The target was the bleomycin resistance protein from the PVC group.

Target sequence: MPPRLNLVVLRSADLDVAEKFYCALGLQFDRHAHGKGPVHLASENAGQVFEIYPLGEHDAPTASARVGFVVPSVDDSYAALLAAGGKSVSPPKDSPWGRRAVVADPDGHRVELTQ

Starting antibody Fv, numbered sequentially along each chain: VH: QVQLVQSGAEVKKPGSSVKVSCKASGGNFLTIILGWVRQAPGQGLEWVGSVLASVDLKNYARKFQGRVTITADKSSNIAYMELTSLRFEDTAVYYCARLKYSGLDTKTNEVFYYIDVWGQGTTVTVSS VL: QSALTQPPSASGSPGQSVTISCTGTYNDIGEYNYVSWYQQHAGKVPKLMIFEVTKRASGVPDRFSGSKSGNTASLTVSGLQAEDEADYYCSSYGSSEKVFVFGGGTKLTVL

Predicted complex (target, then binder):
């Protein structure tokens, strides 16, 4: 049986700002910690976990990472993410892979939207 | 096929407040931007403000700043517009509206919208 | 008033063409192609007819068309029919203030 991707962790300089951005997709986060680790954001759906940890002075940033979400409407989600503090990288367009857009989150992570 | 259904007509006295509801169905309430537009008798359309329900992000027209509160209840898919310190001039039909993405100015990162779905309207009458 | 300017009325006979103008500023109309038009029959809710200056909303007949020149947007109704009698509103979105700006409306009468 091939392994399944079940966890993505990003780091953010401001968890409140990051939470508002990703909540505009309809994600919901709990704040919790594991053992003595820092308080972080966690969103779970169907065994897949998306986490956002604080970016401390000595942490490596994750801004080169790209994450993708399948959404009911690329155009609606794109507009919502921009309203919530995102910056456009690629406006909604038709492509060989369907309707697609890319928004940078407040920390510079590329968030790809498909439907 | 977003559908917007509003609460019924209201008669209010000057100085009081009114809270109009708008239930959205047939779409993803969490990504919908809902706006409010009013129309006084025999008059044109006037923007009041909007909310993005998922993050409770609000924008109010300058004329209504301080008197209007627009909220959304994600558990029920209902948006609300409350207008306080009512005056006779607030007599109008109040429409909720769905804002649809239209385009982007890539230099300023400004987003443009149009209204593609309107609620049936709620008549608010302010009289003594 | 930052409102868009429309003539208060327009009229035509069945089968004719009528054009309704919507004049604003460079910032409201001229700079961007995000003008929309709404139709409102008496006692009814507004209905989207045209968005992005020229695009027809789903189900809108092709006898409705939109255009723009300079700071003036236009809605043209060709092949005028009795059911076209309504109020017509133009609008734009002022992204810097994040508000819609509406025209004052034009009452179209079919003679």

All structures and outcomes here were computed rather than measured, with each change judged from the predicted interface.

## Design 1: heavy L52F/Y101T

The first design combined heavy L52F/Y101T. Heavy Leu52 in CDR-H2 had rested against target Ala80, while heavy Tyr101 in CDR-H3 had touched Asp75, Tyr78 and Ala79 on the same target helix and Pro92 in a loop. Predicted affinity decreased, and the starting sequence remained the working design.

The variant could not be placed reliably on the target, so its contacts were unknown. Threonine may have been too short to replace the tyrosine ring, or phenylalanine too bulky beside Ala80, but the two effects could not be separated.

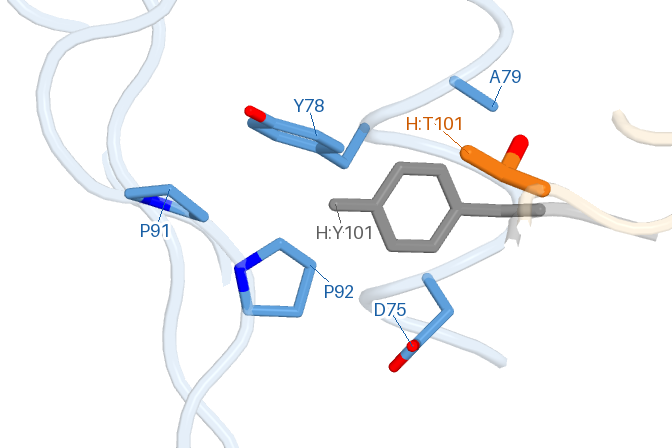
Heavy Y101T is overlaid on the earlier pose near target Asp75, Tyr78, Ala79 and Pro92, with the old side chain gray, the new one orange and target residues blue. These views use one predicted model apiece and draw its polar contacts as dashes; the text goes by what most predictions agree on, which may be fewer bonds.

## Design 2: heavy K100D

Heavy K100D reversed the charge of a CDR-H3 lysine that had formed a salt bridge with target Asp76. Computed binding went down, so the lysine stayed.

No dependable model of this complex emerged. The likely cause was electrostatic, since the change would both remove an attractive pair and bring two negative carboxylates together.

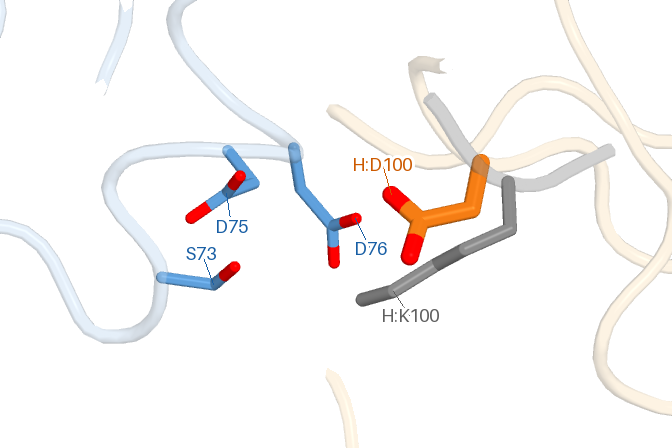
Heavy K100D is shown beside target Ser73, Asp75 and Asp76.

## Design 3: heavy L104V

Heavy L104V shortened a CDR-H3 leucine that had only grazed target Tyr78, Leu82, Ser88 and Pro91. The result was a large predicted gain, and this became the working design.

Heavy Val104 settled against target Tyr78 and Pro91. Its neighbours gained contacts too, heavy Thr106 with target Pro91 and heavy Asn109 with target Leu82. Valine is compact and branches close to the backbone, which probably let this stretch of the loop sit more snugly. A smaller side chain can thus improve packing beyond its own position.

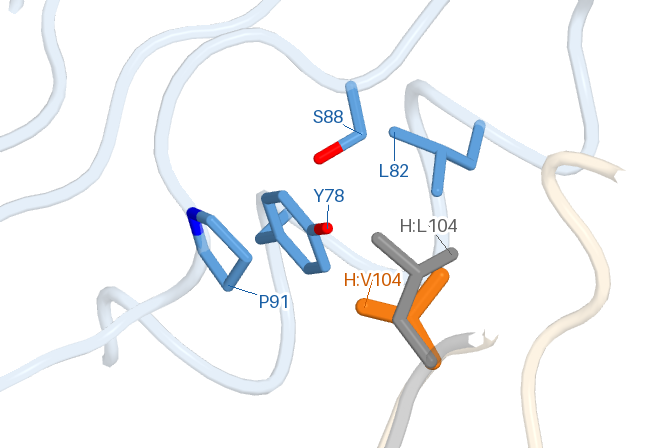
Heavy L104V is shown among target Tyr78, Leu82, Ser88 and Pro91.

## Design 4: heavy V55I

Heavy V55I added one carbon to a CDR-H2 valine that had lain against the target helix bearing Lys20, Cys23 and Ala24. Predicted affinity increased, and the change joined heavy L104V in the working design.

Heavy Ile55 kept those contacts and also reached target Ala84 on the other helix at the site. Isoleucine branches as valine does, so it probably preserved the existing fit while filling a little more space between the helices.

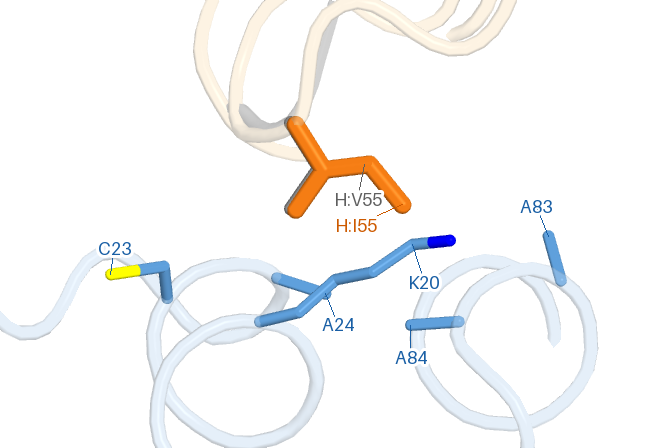
Heavy V55I appears with target Lys20, Cys23, Ala24, Ala83 and Ala84.

## Design 5: heavy I55Y/N109Q

Heavy I55Y/N109Q altered two loops. Heavy Ile55 had touched target Lys20, Cys23, Ala24 and Ala84. In CDR-H3, heavy Asn109 had leaned on target Leu82 and Lys87 and hydrogen-bonded to the backbone of Gly86 and Ser88. Computed binding went down sharply, and neither change was kept.

Heavy Tyr55 still met target Lys20 and Ala84 but lost Cys23 and Ala24. Heavy Gln109 retained the backbone hydrogen bonds and target Lys87 but lost Leu82. A new hydrogen bond from heavy Lys100 to target Ser73 evidently did not compensate. Either larger side chain may have disturbed a close fit, and the loss could not be assigned to one alone.

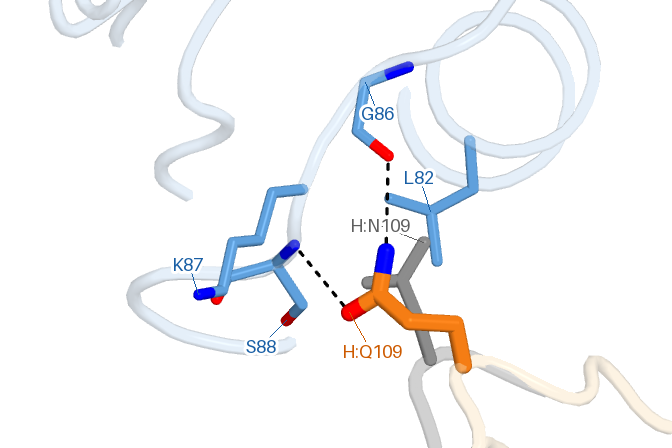
Heavy N109Q is shown alongside target Leu82, Gly86, Lys87 and Ser88.

## Design 6: heavy Y101I

Heavy Y101I put an aliphatic side chain in place of the ring that had spanned target Asp75, Tyr78, Ala79 and Pro92. This change was expected to reduce affinity, and the working design kept its tyrosine.

Heavy Ile101 held on to the helix but no longer reached target Pro92. Elsewhere, heavy Lys100 lost its salt bridge to target Asp76, and heavy Val104 and Thr106 both lost target Pro91, although Val104 picked up target Leu82. The tyrosine therefore seemed to brace CDR-H3 across the helix and the proline loop. A need for its reach would also fit design 1, where threonine occupied this position alongside another change.

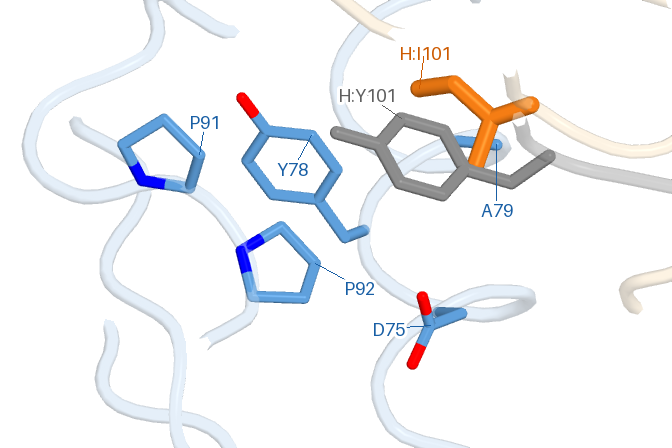
Heavy Y101I appears near target Asp75, Tyr78, Ala79, Pro91 and Pro92.

## Design 7: heavy N28F/Y113F

Heavy N28F/Y113F introduced two phenylalanines. Heavy Asn28 in CDR-H1 had made no lasting contact with the target, and heavy Tyr113 in CDR-H3 had rested on target Ala79. Computed binding went up, and both changes entered the working design.

Heavy Phe28 lay against the target loop residues Gly26 and Pro72, while heavy Phe113 kept the Ala79 contact without a hydroxyl. Heavy Thr31 also gained contacts with target Ser77 and Ala80. Glycine and proline offer good surfaces for an aromatic ring, so the added CDR-H1 packing was a plausible explanation, though neither change was tested alone.

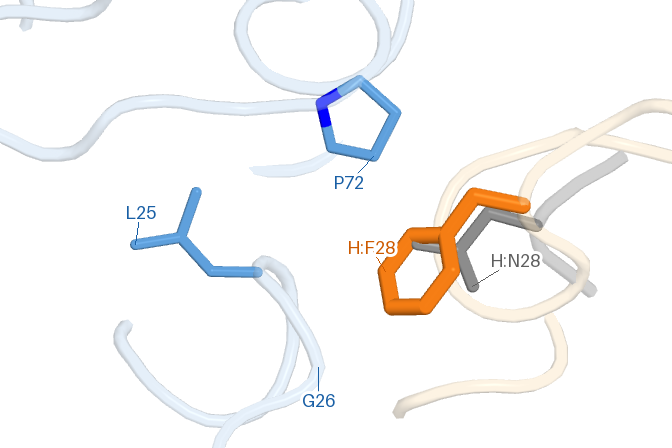
Heavy N28F is shown with target Leu25, Gly26 and Pro72.

## Design 8: heavy V111L

Heavy V111L lengthened a CDR-H3 valine that had touched target Leu82. Predicted affinity was essentially unchanged, so valine was retained.

Heavy Leu111 contacted target Ala79 as well as Leu82. Heavy Tyr101 and Phe113 already covered that alanine, so the extra contact may have buried little new surface.

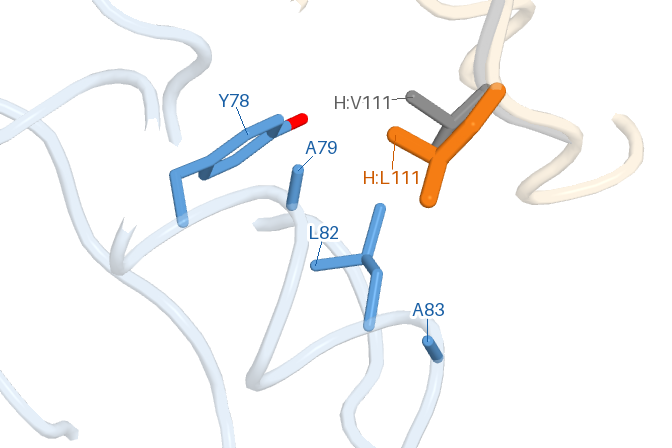
Heavy V111L appears beside target Tyr78, Ala79, Leu82 and Ala83.

## Design 9: heavy L52R/S54T

Heavy L52R/S54T changed two CDR-H2 residues that faced helical alanines: heavy Leu52 had touched target Ala80, and heavy Ser54 target Ala24. A large predicted loss followed, and the working design stayed as it was.

The modelled complex was too uncertain for contacts to be assigned. Arginine may have forced a long, charged side chain against a nonpolar patch, or threonine's extra methyl may have crowded Ala24. Both designs that replaced heavy Leu52 with something larger lost predicted affinity, but each carried a second change.

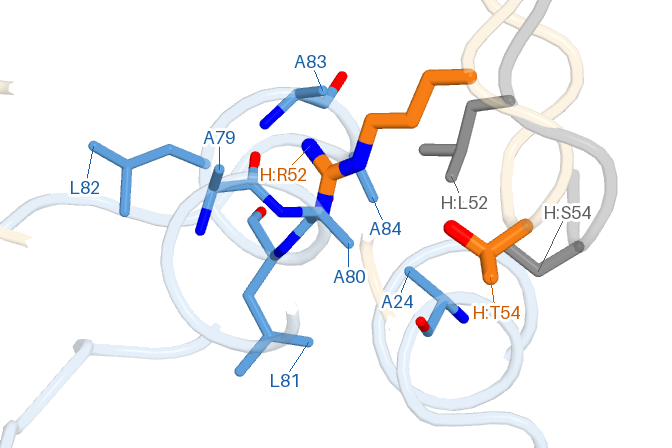
Heavy L52R/S54T is overlaid on the earlier pose near target Ala24 and Ala79 through Ala84.

## Design 10: heavy T106E

Heavy T106E placed a negative charge in CDR-H3, where threonine had touched target Pro91. Computed binding held about level, and the change was not carried forward.

Heavy Glu106 touched the same proline. Its methylene groups probably supplied similar packing, while its carboxylate found no charged partner.

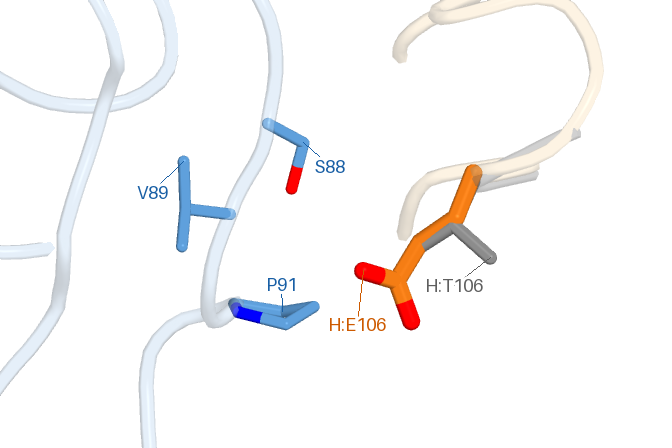
Heavy T106E is shown near target Ser88, Val89 and Pro91.

## Design 11: heavy I32L

Heavy I32L moved the branch point of a CDR-H1 side chain that had only brushed target Asp76. The prediction showed no clear gain or loss, so isoleucine stayed.

Heavy Leu32 met Asp76 just as lightly, and heavy Thr31 lost its contact with target Ser77. Neither contact appeared to contribute much by itself.

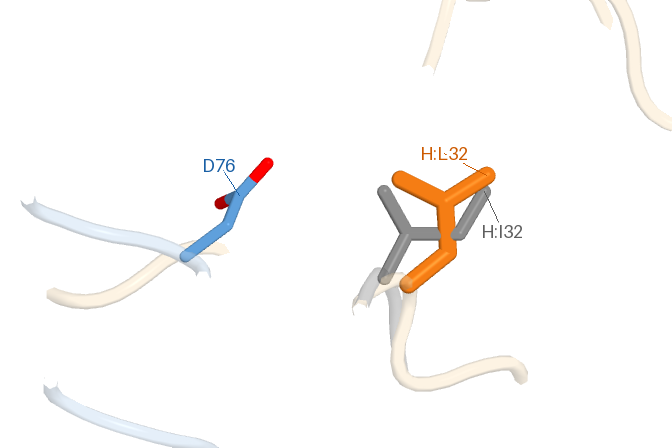
Heavy I32L is shown with target Asp76.

## Design 12: light A57P

Light A57P replaced a CDR-L2 alanine that had no consistent contact with the target. Predicted affinity remained about the same, and the alanine was kept.

Light Pro57 did not engage the target either. Proline restricts the backbone, but any stiffening here was probably too remote from the interface to matter.

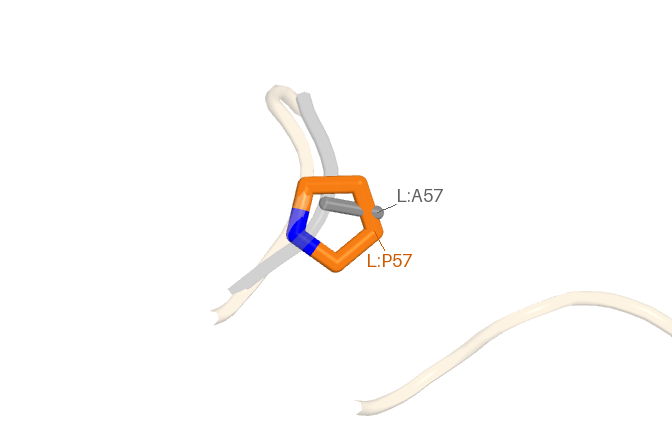
Light A57P is shown with no target residue close enough to draw.

## Design 13: heavy F112Y

Heavy F112Y added a hydroxyl to a CDR-H3 ring that had formed no stable contact with the target. The change was expected to have little effect on affinity and was set aside.

Heavy Tyr112 likewise found no target partner. Although both adjacent residues touched the target, this side chain probably pointed elsewhere.

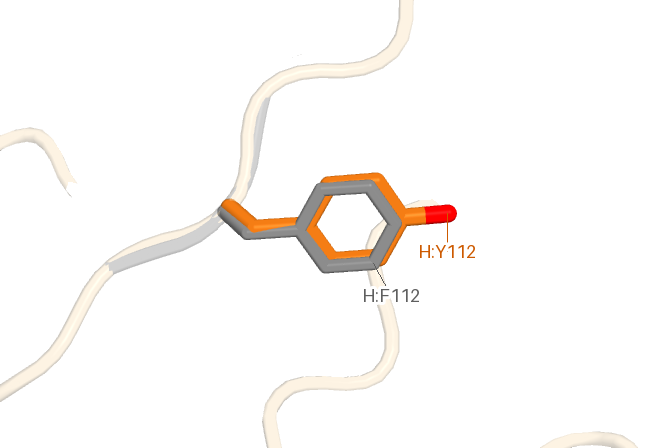
Heavy F112Y appears without target residues, none being within drawing range.

## Design 14: light F100V

Light F100V removed a CDR-L3 ring that had not steadily engaged the target. Computed binding scarcely moved, and the working design retained phenylalanine.

Light Val100 also stayed out of the interface. Heavy Thr31 lost target Ser77, an indirect effect that the contacts did not explain. As in design 11, that contact seemed dispensable.

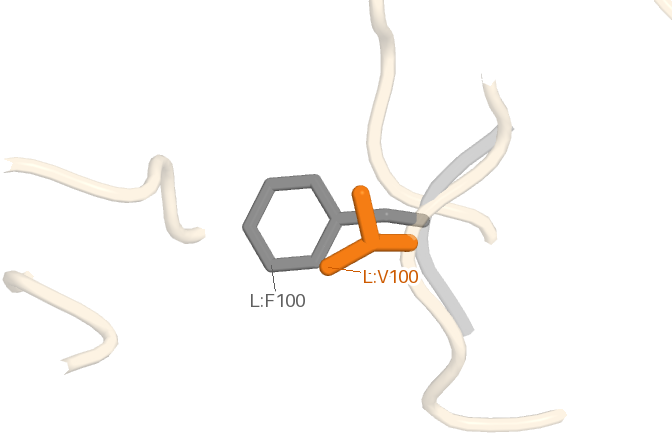
Light F100V is shown with no target residue near enough to include.

## What the predictions favored

The best design overall was design 7, which carried heavy N28F/V55I/L104V/Y113F and an unchanged light chain. It showed a large predicted gain over the start, and its interface was modelled with confidence.

Final sequence: VH: QVQLVQSGAEVKKPGSSVKVSCKASGGFFLTIILGWVRQAPGQGLEWVGSVLASIDLKNYARKFQGRVTITADKSSNIAYMELTSLRFEDTAVYYCARLKYSGVDTKTNEVFFYIDVWGQGTTVTVSS VL: QSALTQPPSASGSPGQSVTISCTGTYNDIGEYNYVSWYQQHAGKVPKLMIFEVTKRASGVPDRFSGSKSGNTASLTVSGLQAEDEADYYCSSYGSSEKVFVFGGGTKLTVL

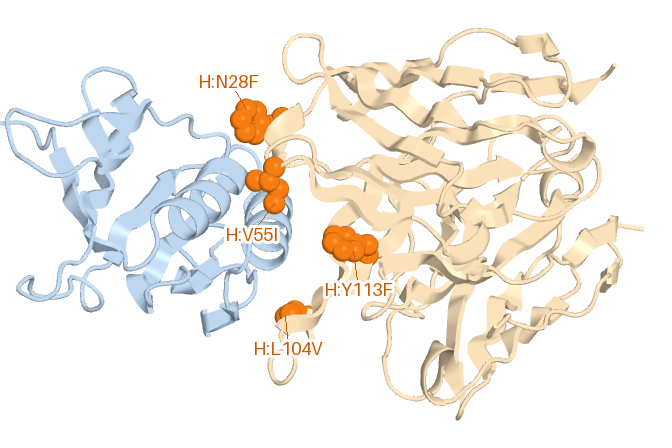
The whole final complex is shown with the target pale blue, the binder pale orange and side chains that differ from the start as orange spheres.

The predictions favored a heavy-chain interface centered on the target helix from Asp75 to Ala84. Its alanine-rich face suited nonpolar side chains: heavy Phe113 on target Ala79, heavy Leu52 on Ala80, heavy Val111 on Leu82 and heavy Leu57 on Ala83. Polar anchors flanked this patch, with positive heavy Arg98 and Lys100 pairing with target Asp76, and heavy Asn109 hydrogen-bonding to the target backbone at Gly86 and Ser88.

Around that core, the preferred size depended on the position. Computed binding favored compact valine at heavy 104 against target Tyr78 and Pro91, isoleucine at heavy 55 between the helices, and tyrosine at heavy 101 reaching target Pro92. Phenylalanine at heavy 28, over target Gly26 and Pro72, was favored together with heavy Y113F.

The predictions argued against a negative charge at heavy 100 and against losing the ring at heavy 101. Larger side chains at heavy 52, 54, 55 and 109 also looked best avoided, although that evidence came only from paired changes. Changes at positions with little or no target contact offered no predicted benefit unless the new side chain came to lie against the target.